Q: How does a small protein grip a mostly helical surface where aromatic and aliphatic side chains lie among charged ones? That is the problem posed by this site on a bacterial VapC family toxin, from a type II toxin-antitoxin system.

The target sequence is: MTYLLDAHTLLWFVAGDATLPLSVRNLIEDRKTRRFVSIATLWEIAIKVNLGKLTMAVGFKELAPHYLLENDMSILPISVPHLQRFVQLPYHHRDPFDRLLIAQSIVEDMPILSRDGVFDAYDSERIWG

The starting minibinder, 90 residues long, is: MSEFELLASYFTDDQSPFMRAMISAAAEDEDFREAAEEAARDDPEFARLYAGFRERNRREGLSAAEIRELFGTLLRILDKLGEMRRRKAQ

Modelled complex:
Amino acid sequence: MTYLLDAHTLLWFVAGDATLPLSVRNLIEDRKTRRFVSIATLWEIAIKVNLGKLTMAVGFKELAPHYLLENDMSILPISVPHLQRFVQLPYHHRDPFDRLLIAQSIVEDMPILSRDGVFDAYDSERIWG
Amino acid sequence: MSEFELLASYFTDDQSPFMRAMISAAAEDEDFREAAEEAARDDPEFARLYAGFRERNRREGLSAAEIRELFGTLLRILDKLGEMRRRKAQ
């Protein structure tokens, strides 16, 4: 089972935040699962933190790469197939970080761990709580 | 030294469509525009950087190289705004 985390899911997990449902936390902590964080999600976090739109429990340099490695989280790079799908996605949503994450989820067949119901408008699978 | 320099090491030239989308989303963000305009009132060098960014961002049909340069300009703007926000939080 391989899962893709969105920005808030990652940050709530790092912070030990109770907003993250126990079922989702258990999926992330299960040693039999594989966990990916998109490089696009890391860009989203960096940009939004600098704008004051997100807060972090740890500094960005502590998050990537150290915290990701300690929690067996792999960084998912952007591939040509991801970009081909990204440009073809319908505009139900305009956020480029979400749209790329959706494209990667579809191409790689990885469900997205996210509270945001906007992902349900696409062919990607969303898991929450 | 910045988190943006680390993240940039993961990008290659063939990712320009995603870079273009990120640039457009940032430029349209109200918090970004407000912070940048505020900074530009007090710092003529920042004002030139931001005006140049806005001018190039309006253009269509940018090459991959032009998109990379515009993205680099955006990152410099974001770094400066982040520094100002952190200093105000002190």

A: In general, it has to cover the greasy groups without crowding them or burying an unpaired charge. Every structure and every effect on binding described here comes from computation, not from experiment.

Q: Would M22R in the binder be expected to help or hurt the interaction with the target?

A: Hurt, badly. M22, in the binder's second helix, lies against the target's W43 and F97, and with arginine there is no reliable model of the complex. A charge is probably hard to accommodate beside those aromatic rings.

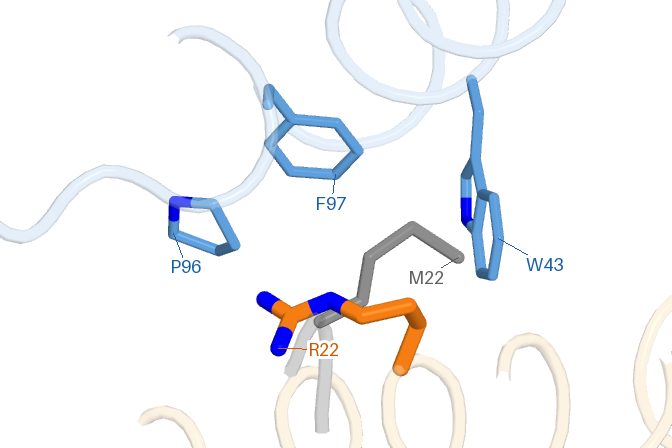
M22R beside target W43, P96 and F97, with the old side chain gray, the new one orange and target residues blue. Here and below, any dashes link polar atoms that lie close in one sampled model; the text goes by what most predictions agree on, which may be fewer bonds.

Q: Is predicted binding gained or reduced with M19R?

A: Gained, by a wide margin, and this mutant becomes the running best. Neither side chain at this second-helix position makes a lasting target contact, but the binder shifts. Its F18 picks up target S79, V80 and L83, while its A8 and F11 leave target W43 and its Q15 stops resting on target I78. The benefit appears to be indirect.

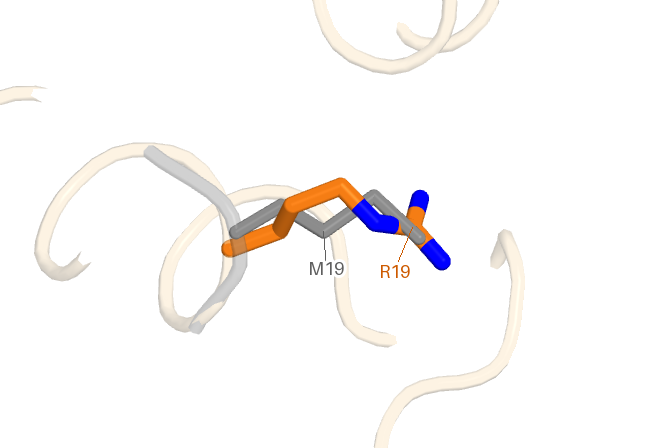
M19R, with the old binder laid onto the new pose and no target residue near enough to draw.

Q: Is modelled binding to the target enhanced by the F4A mutant?

A: No, greatly diminished. F4, in the first helix, spans the target's W43, A46, I47 and N50, whereas alanine reaches only W43. A methyl group presumably leaves bare much of the patch that the ring covers.

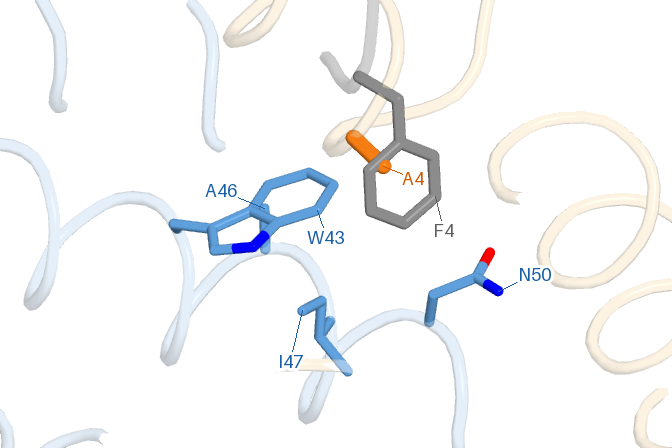
F4A with target W43, A46, I47 and N50.

Q: Is predicted binding diminished in the L6D+L78I+R86T mutant?

A: Yes, sharply. Binder position 6 loses a glancing contact with target F60 and A64, and position 86 has no steady partner either way. In the fifth helix, isoleucine 78 keeps leucine's contact with target I47 and its backbone hydrogen bond to N50, and adds packing against W43 and N50. These contacts don't explain so large a loss.

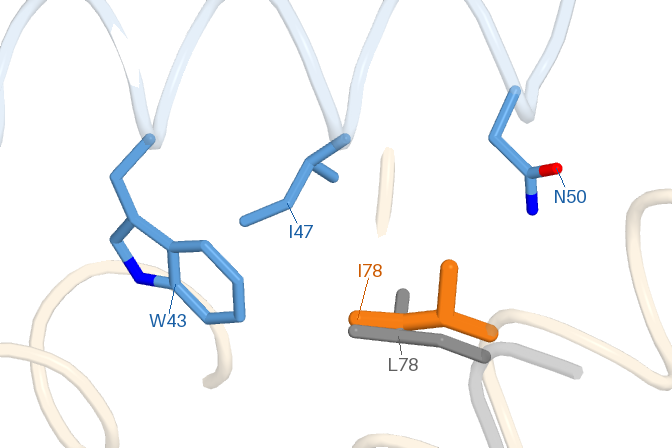
The binder's L78I with target W43, I47 and N50.

Q: Would M22H help or hurt the modelled interaction?

A: Hurt. In the running best, M22 nestles against target A40, W43 and I78, with a backbone hydrogen bond to W43. Histidine keeps all but A40, and binder A26 and L74 lose touch with W43. A rigid, polar ring seems to suit this greasy spot less well than flexible methionine.

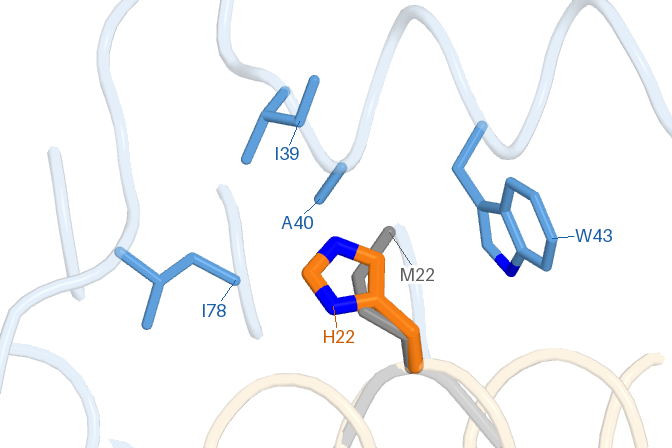
M22H with target I39, A40, W43 and I78.

Q: Is computed binding gained or reduced with L81F?

A: Reduced. Both side chains meet the target's L51 from the fifth helix, but binder A26 comes away from target W43. The bulkier ring may nudge the binder out of position.

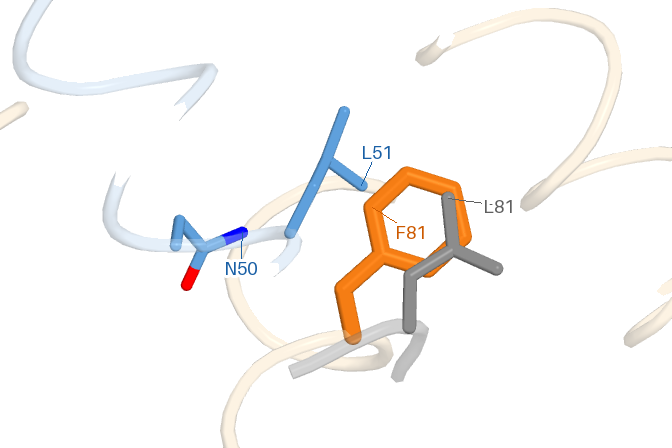
L81F with target N50 and L51.

Q: Is binding predicted to be enhanced by P17E+D29P+L78D?

A: No, severely diminished, and the binder can no longer be placed with confidence. Beforehand, P17 grazes target L83, the loop residue D29 forms a salt bridge with target K48 and touches F97, and L78 rests on target I47. A carboxylate in place of that leucine and a proline constraining the loop are both plausible causes, but their effects can't be separated.

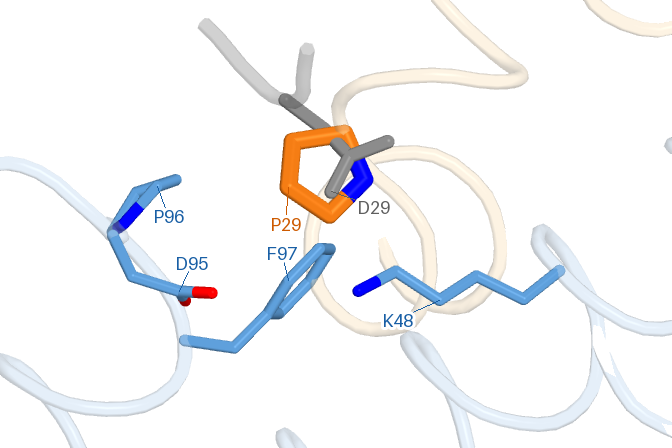
D29P, with the mutant laid onto the earlier pose, beside target K48, D95, P96 and F97.

Q: Is modelled binding diminished in the F32Y+L78I+R85Q mutant?

A: Yes, greatly. Binder position 32 only skims target L51 with either ring, and isoleucine 78 still meets target I47 and N50. Glutamine 85 loses arginine's hydrogen bond to the target's N50 backbone and most of its packing against L51 and G52. That may matter, although L78I is common to this mutant and an earlier poor one.

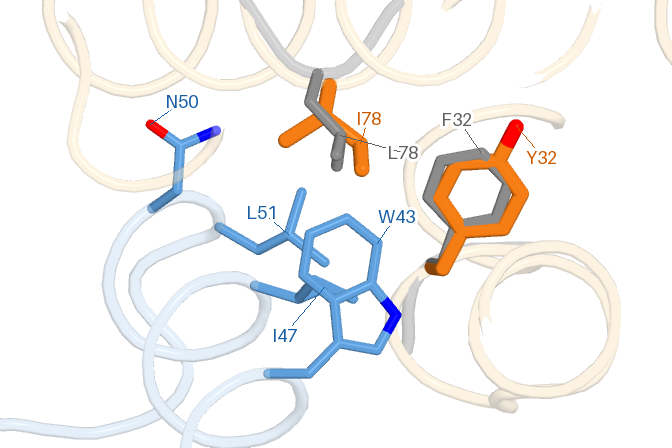
The binder's L78I and F32Y with target W43, I47, N50 and L51.

Q: Would F18A be expected to help or hurt?

A: Help, and it joins M19R in the running best. F18, in the second helix, contacts target I78, S79, V80 and L83, while alanine keeps only I78. Lost contacts don't account for a gain. Perhaps the ring fits awkwardly, or alanine steadies the helix.

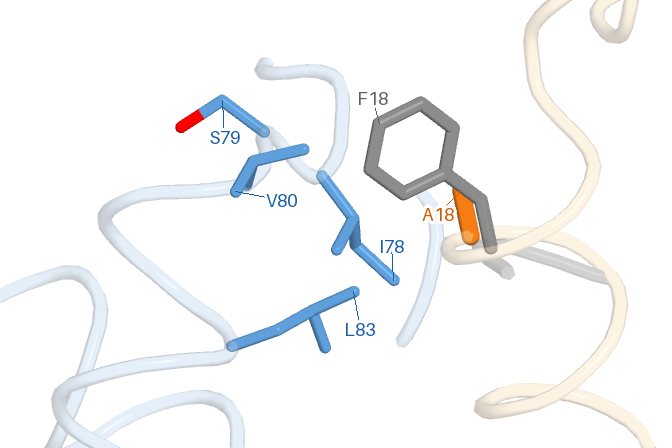
F18A with target I78, S79, V80 and L83.

Q: Is predicted binding gained or reduced with E3V+L7Q+F11D?

A: Neither; it's about the same. Binder position 3 trades target F60 for W43, position 7 lets go of L42, W43 and F60, and position 11 leaves I39. The binder's M1 also loses its backbone hydrogen bond to target K61, and F4 loses W43 and A46. New contacts from binder L6 to target I39 and binder P17 to target V80 may compensate.

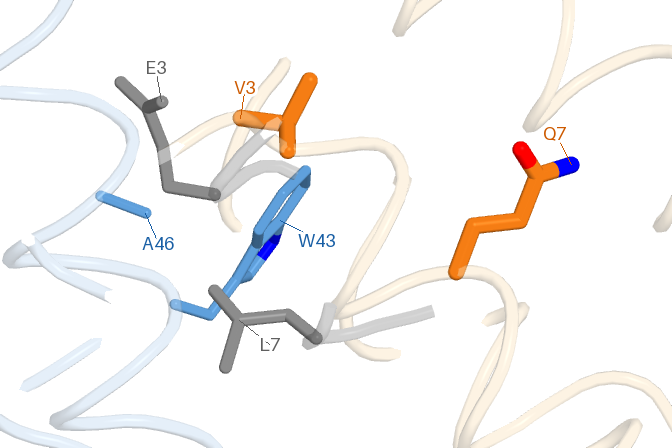
L7Q and E3V, with the old binder laid onto the new pose, beside target W43 and A46.

Q: Is computed binding enhanced by the A26Q+R33K+A35L mutant?

A: No, much diminished. Binder A26 sits against target W43, whereas glutamine hydrogen-bonds to it and reaches I47. Leucine 35 settles onto target L51, and position 33 still has no steady partner. Elsewhere, binder M22 gains target F97 and binder R86 bonds to N50, but F4's packing and M22's hydrogen bond with W43 disappear, as does binder E28's contact with P96. The long glutamine may disturb the fit around W43, though it isn't tested alone.

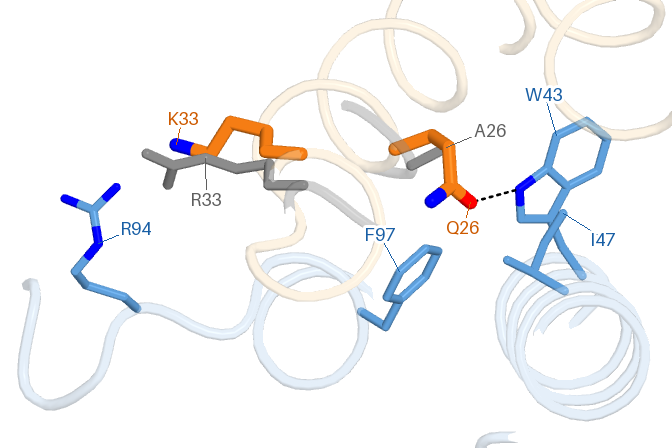
A26Q and R33K with target W43, I47, R94 and F97.

Q: Is predicted binding diminished in the A26T+D29M+L75I mutant?

A: No; it is enhanced, and all three substitutions enter the running best. Threonine 26 hydrogen-bonds to target W43 and touches I47. Methionine 29 gives up the salt bridge and lies along target I47, K48 and F97, while the binder's isoleucine 75 only brushes W43, where leucine packs properly. Binder L7 and A35 gain target I39 and L51 respectively, though M22's hydrogen bond, E28's contact with P96 and a salt bridge from binder D31 to K48 are lost. Added nonpolar coverage may outweigh those losses, but no single substitution can take the credit.

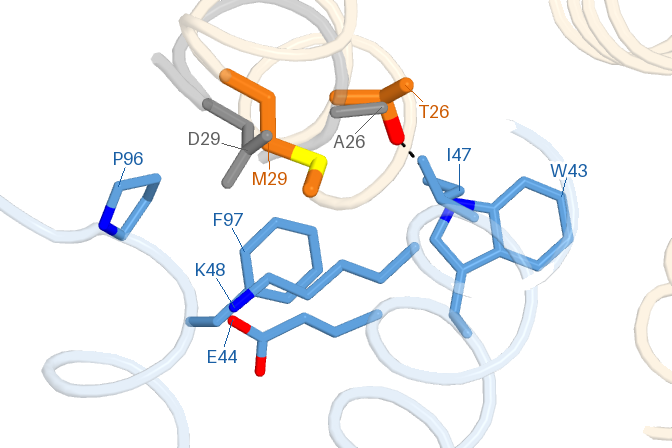
D29M and A26T with target W43, E44, I47, K48, P96 and F97.

Q: Would L81P help or hurt the predicted interaction?

A: Hurt, severely. L81 leans on target L51, and the mutant has no dependable bound arrangement. Proline lacks the backbone NH that a helix needs, so it probably distorts the fifth helix.

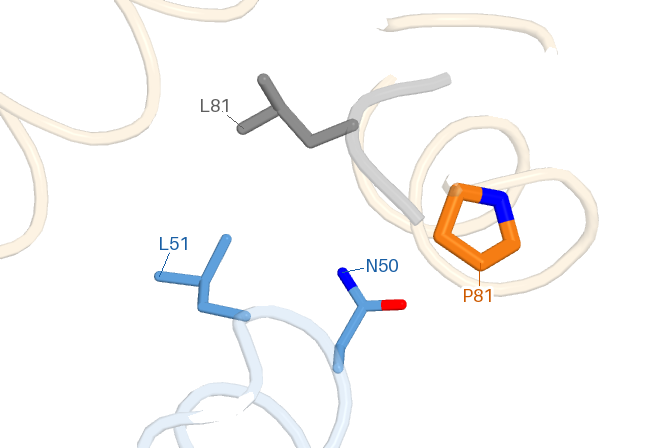
L81P, with the mutant laid onto the earlier pose, beside target N50 and L51.

Q: Is modelled binding gained or reduced with Q15M?

A: Neither; it's essentially unchanged. Q15, in a binder loop, hydrogen-bonds to the backbone of target I78, which methionine merely grazes. That bond seems to add little, perhaps because water can replace it.

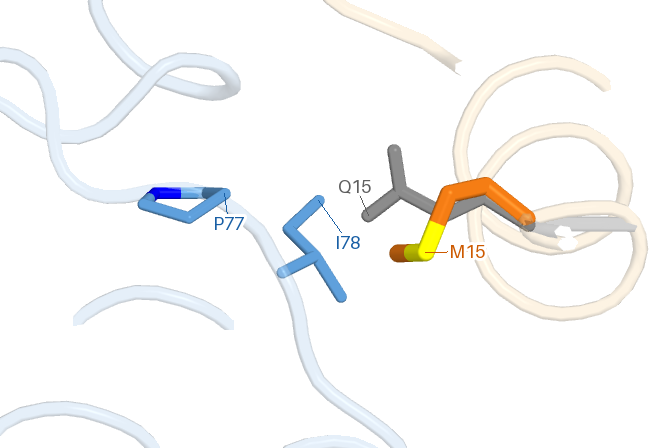
Q15M with target P77 and I78.

Q: Is binding expected to be enhanced by A25L?

A: No, essentially unaltered. From the second helix, A25 already meets target P96 and F97. Leucine extends to F86 and L100, and binder P17 gains target V80, so there is apparently room but no clear reward for filling it. Alanine stays.

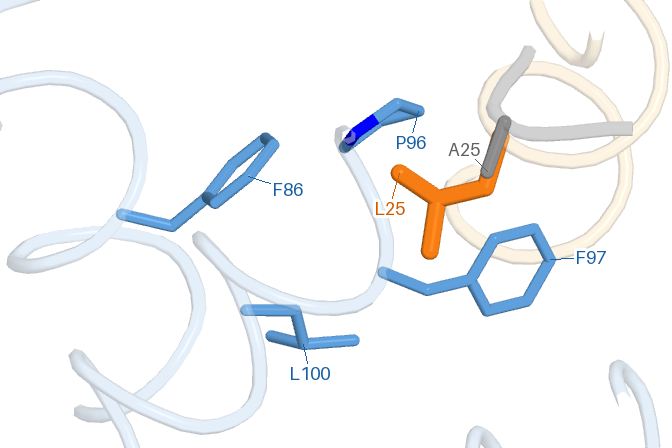
A25L with target F86, P96, F97 and L100.

Q: Is computed binding diminished in the D31Q mutant?

A: No, it is about the same, and aspartate stays. Either residue rests against target K53 from the third helix, which suggests that this contact doesn't depend on a negative charge.

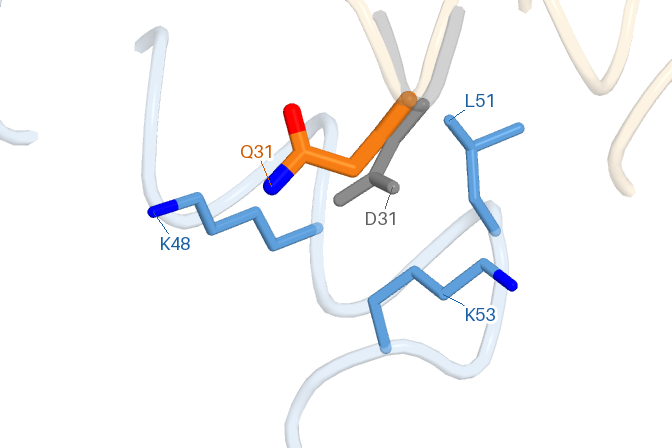
D31Q with target K48, L51 and K53.

Q: Would M22L+M29A+L78V be predicted to help or hurt?

A: Hurt. Leucine 22 keeps methionine's target partners, A40, W43 and I78. Alanine 29 loses target I47 and K48 and only skirts P96 and F97, while valine 78 keeps I47 and the bond to N50 but loses W43. Binder P17 and L74 gain target V80 and W43 respectively. Shortening the side chains at 29 and 78 is a plausible cause, though neither change is isolated.

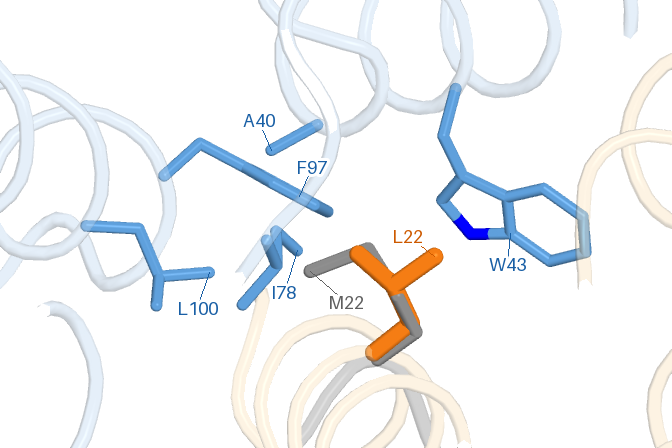
M22L with target A40, W43, I78, F97 and L100.

Q: Is predicted binding gained or reduced with T26F?

A: Reduced, by a lot. The ring contacts target W43, I47 and F97 but can't make threonine's hydrogen bond. Binder F11 moves to W43, both it and L7 leave target I39, and binder A35 leaves L51. Bulk here probably pries neighboring parts of the interface apart.

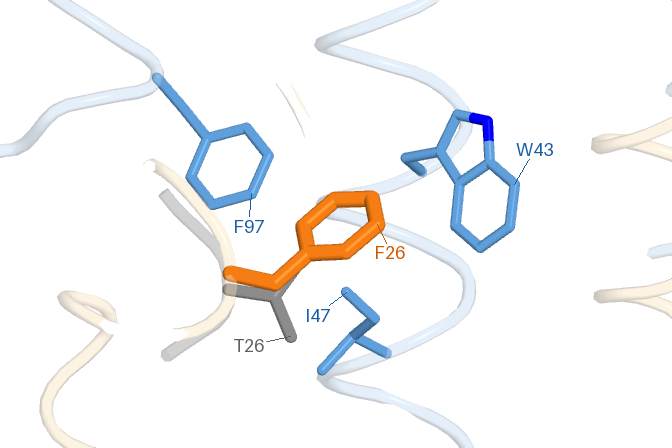
T26F with target W43, I47 and F97.

Q: Which design comes out best overall?

A: The one carrying F18A+M19R+A26T+D29M+L75I. It is predicted to bind far better than the start, with a confidently modelled interface.

Its sequence is: MSEFELLASYFTDDQSPARRAMISATAEMEDFREAAEEAARDDPEFARLYAGFRERNRREGLSAAEIRELFGTLIRILDKLGEMRRRKAQ

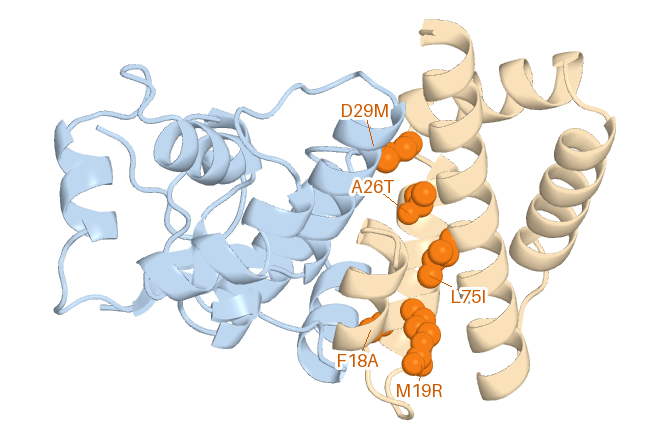
The whole final complex, with the target pale blue, the binder pale orange and the side chains that differ from the start as orange spheres.

Q: What does this target want from a binder?

A: The predictions favor nonpolar cover for the target helix bearing W43, I47 and L51, extending to F97. On the binder, that means a phenyl ring at 4, methionine rather than a polar or charged residue at 22, and leucine at 81. They also favor arginine at 19 and alanine at 18, for reasons that direct contacts don't reveal. Compact threonine at 26, methionine at 29 and leucine at 78 belong to the preferred set too, though the support comes mostly from combined substitutions.

Binder positions 15, 25 and 31 tolerate the changes tried, as do 3, 7 and 11 when changed together. The predictions argue against trimming the ring at 4, putting a bulky ring at 26 or 81, placing proline at 81, or pressing a charge against the target's W43 from position 22.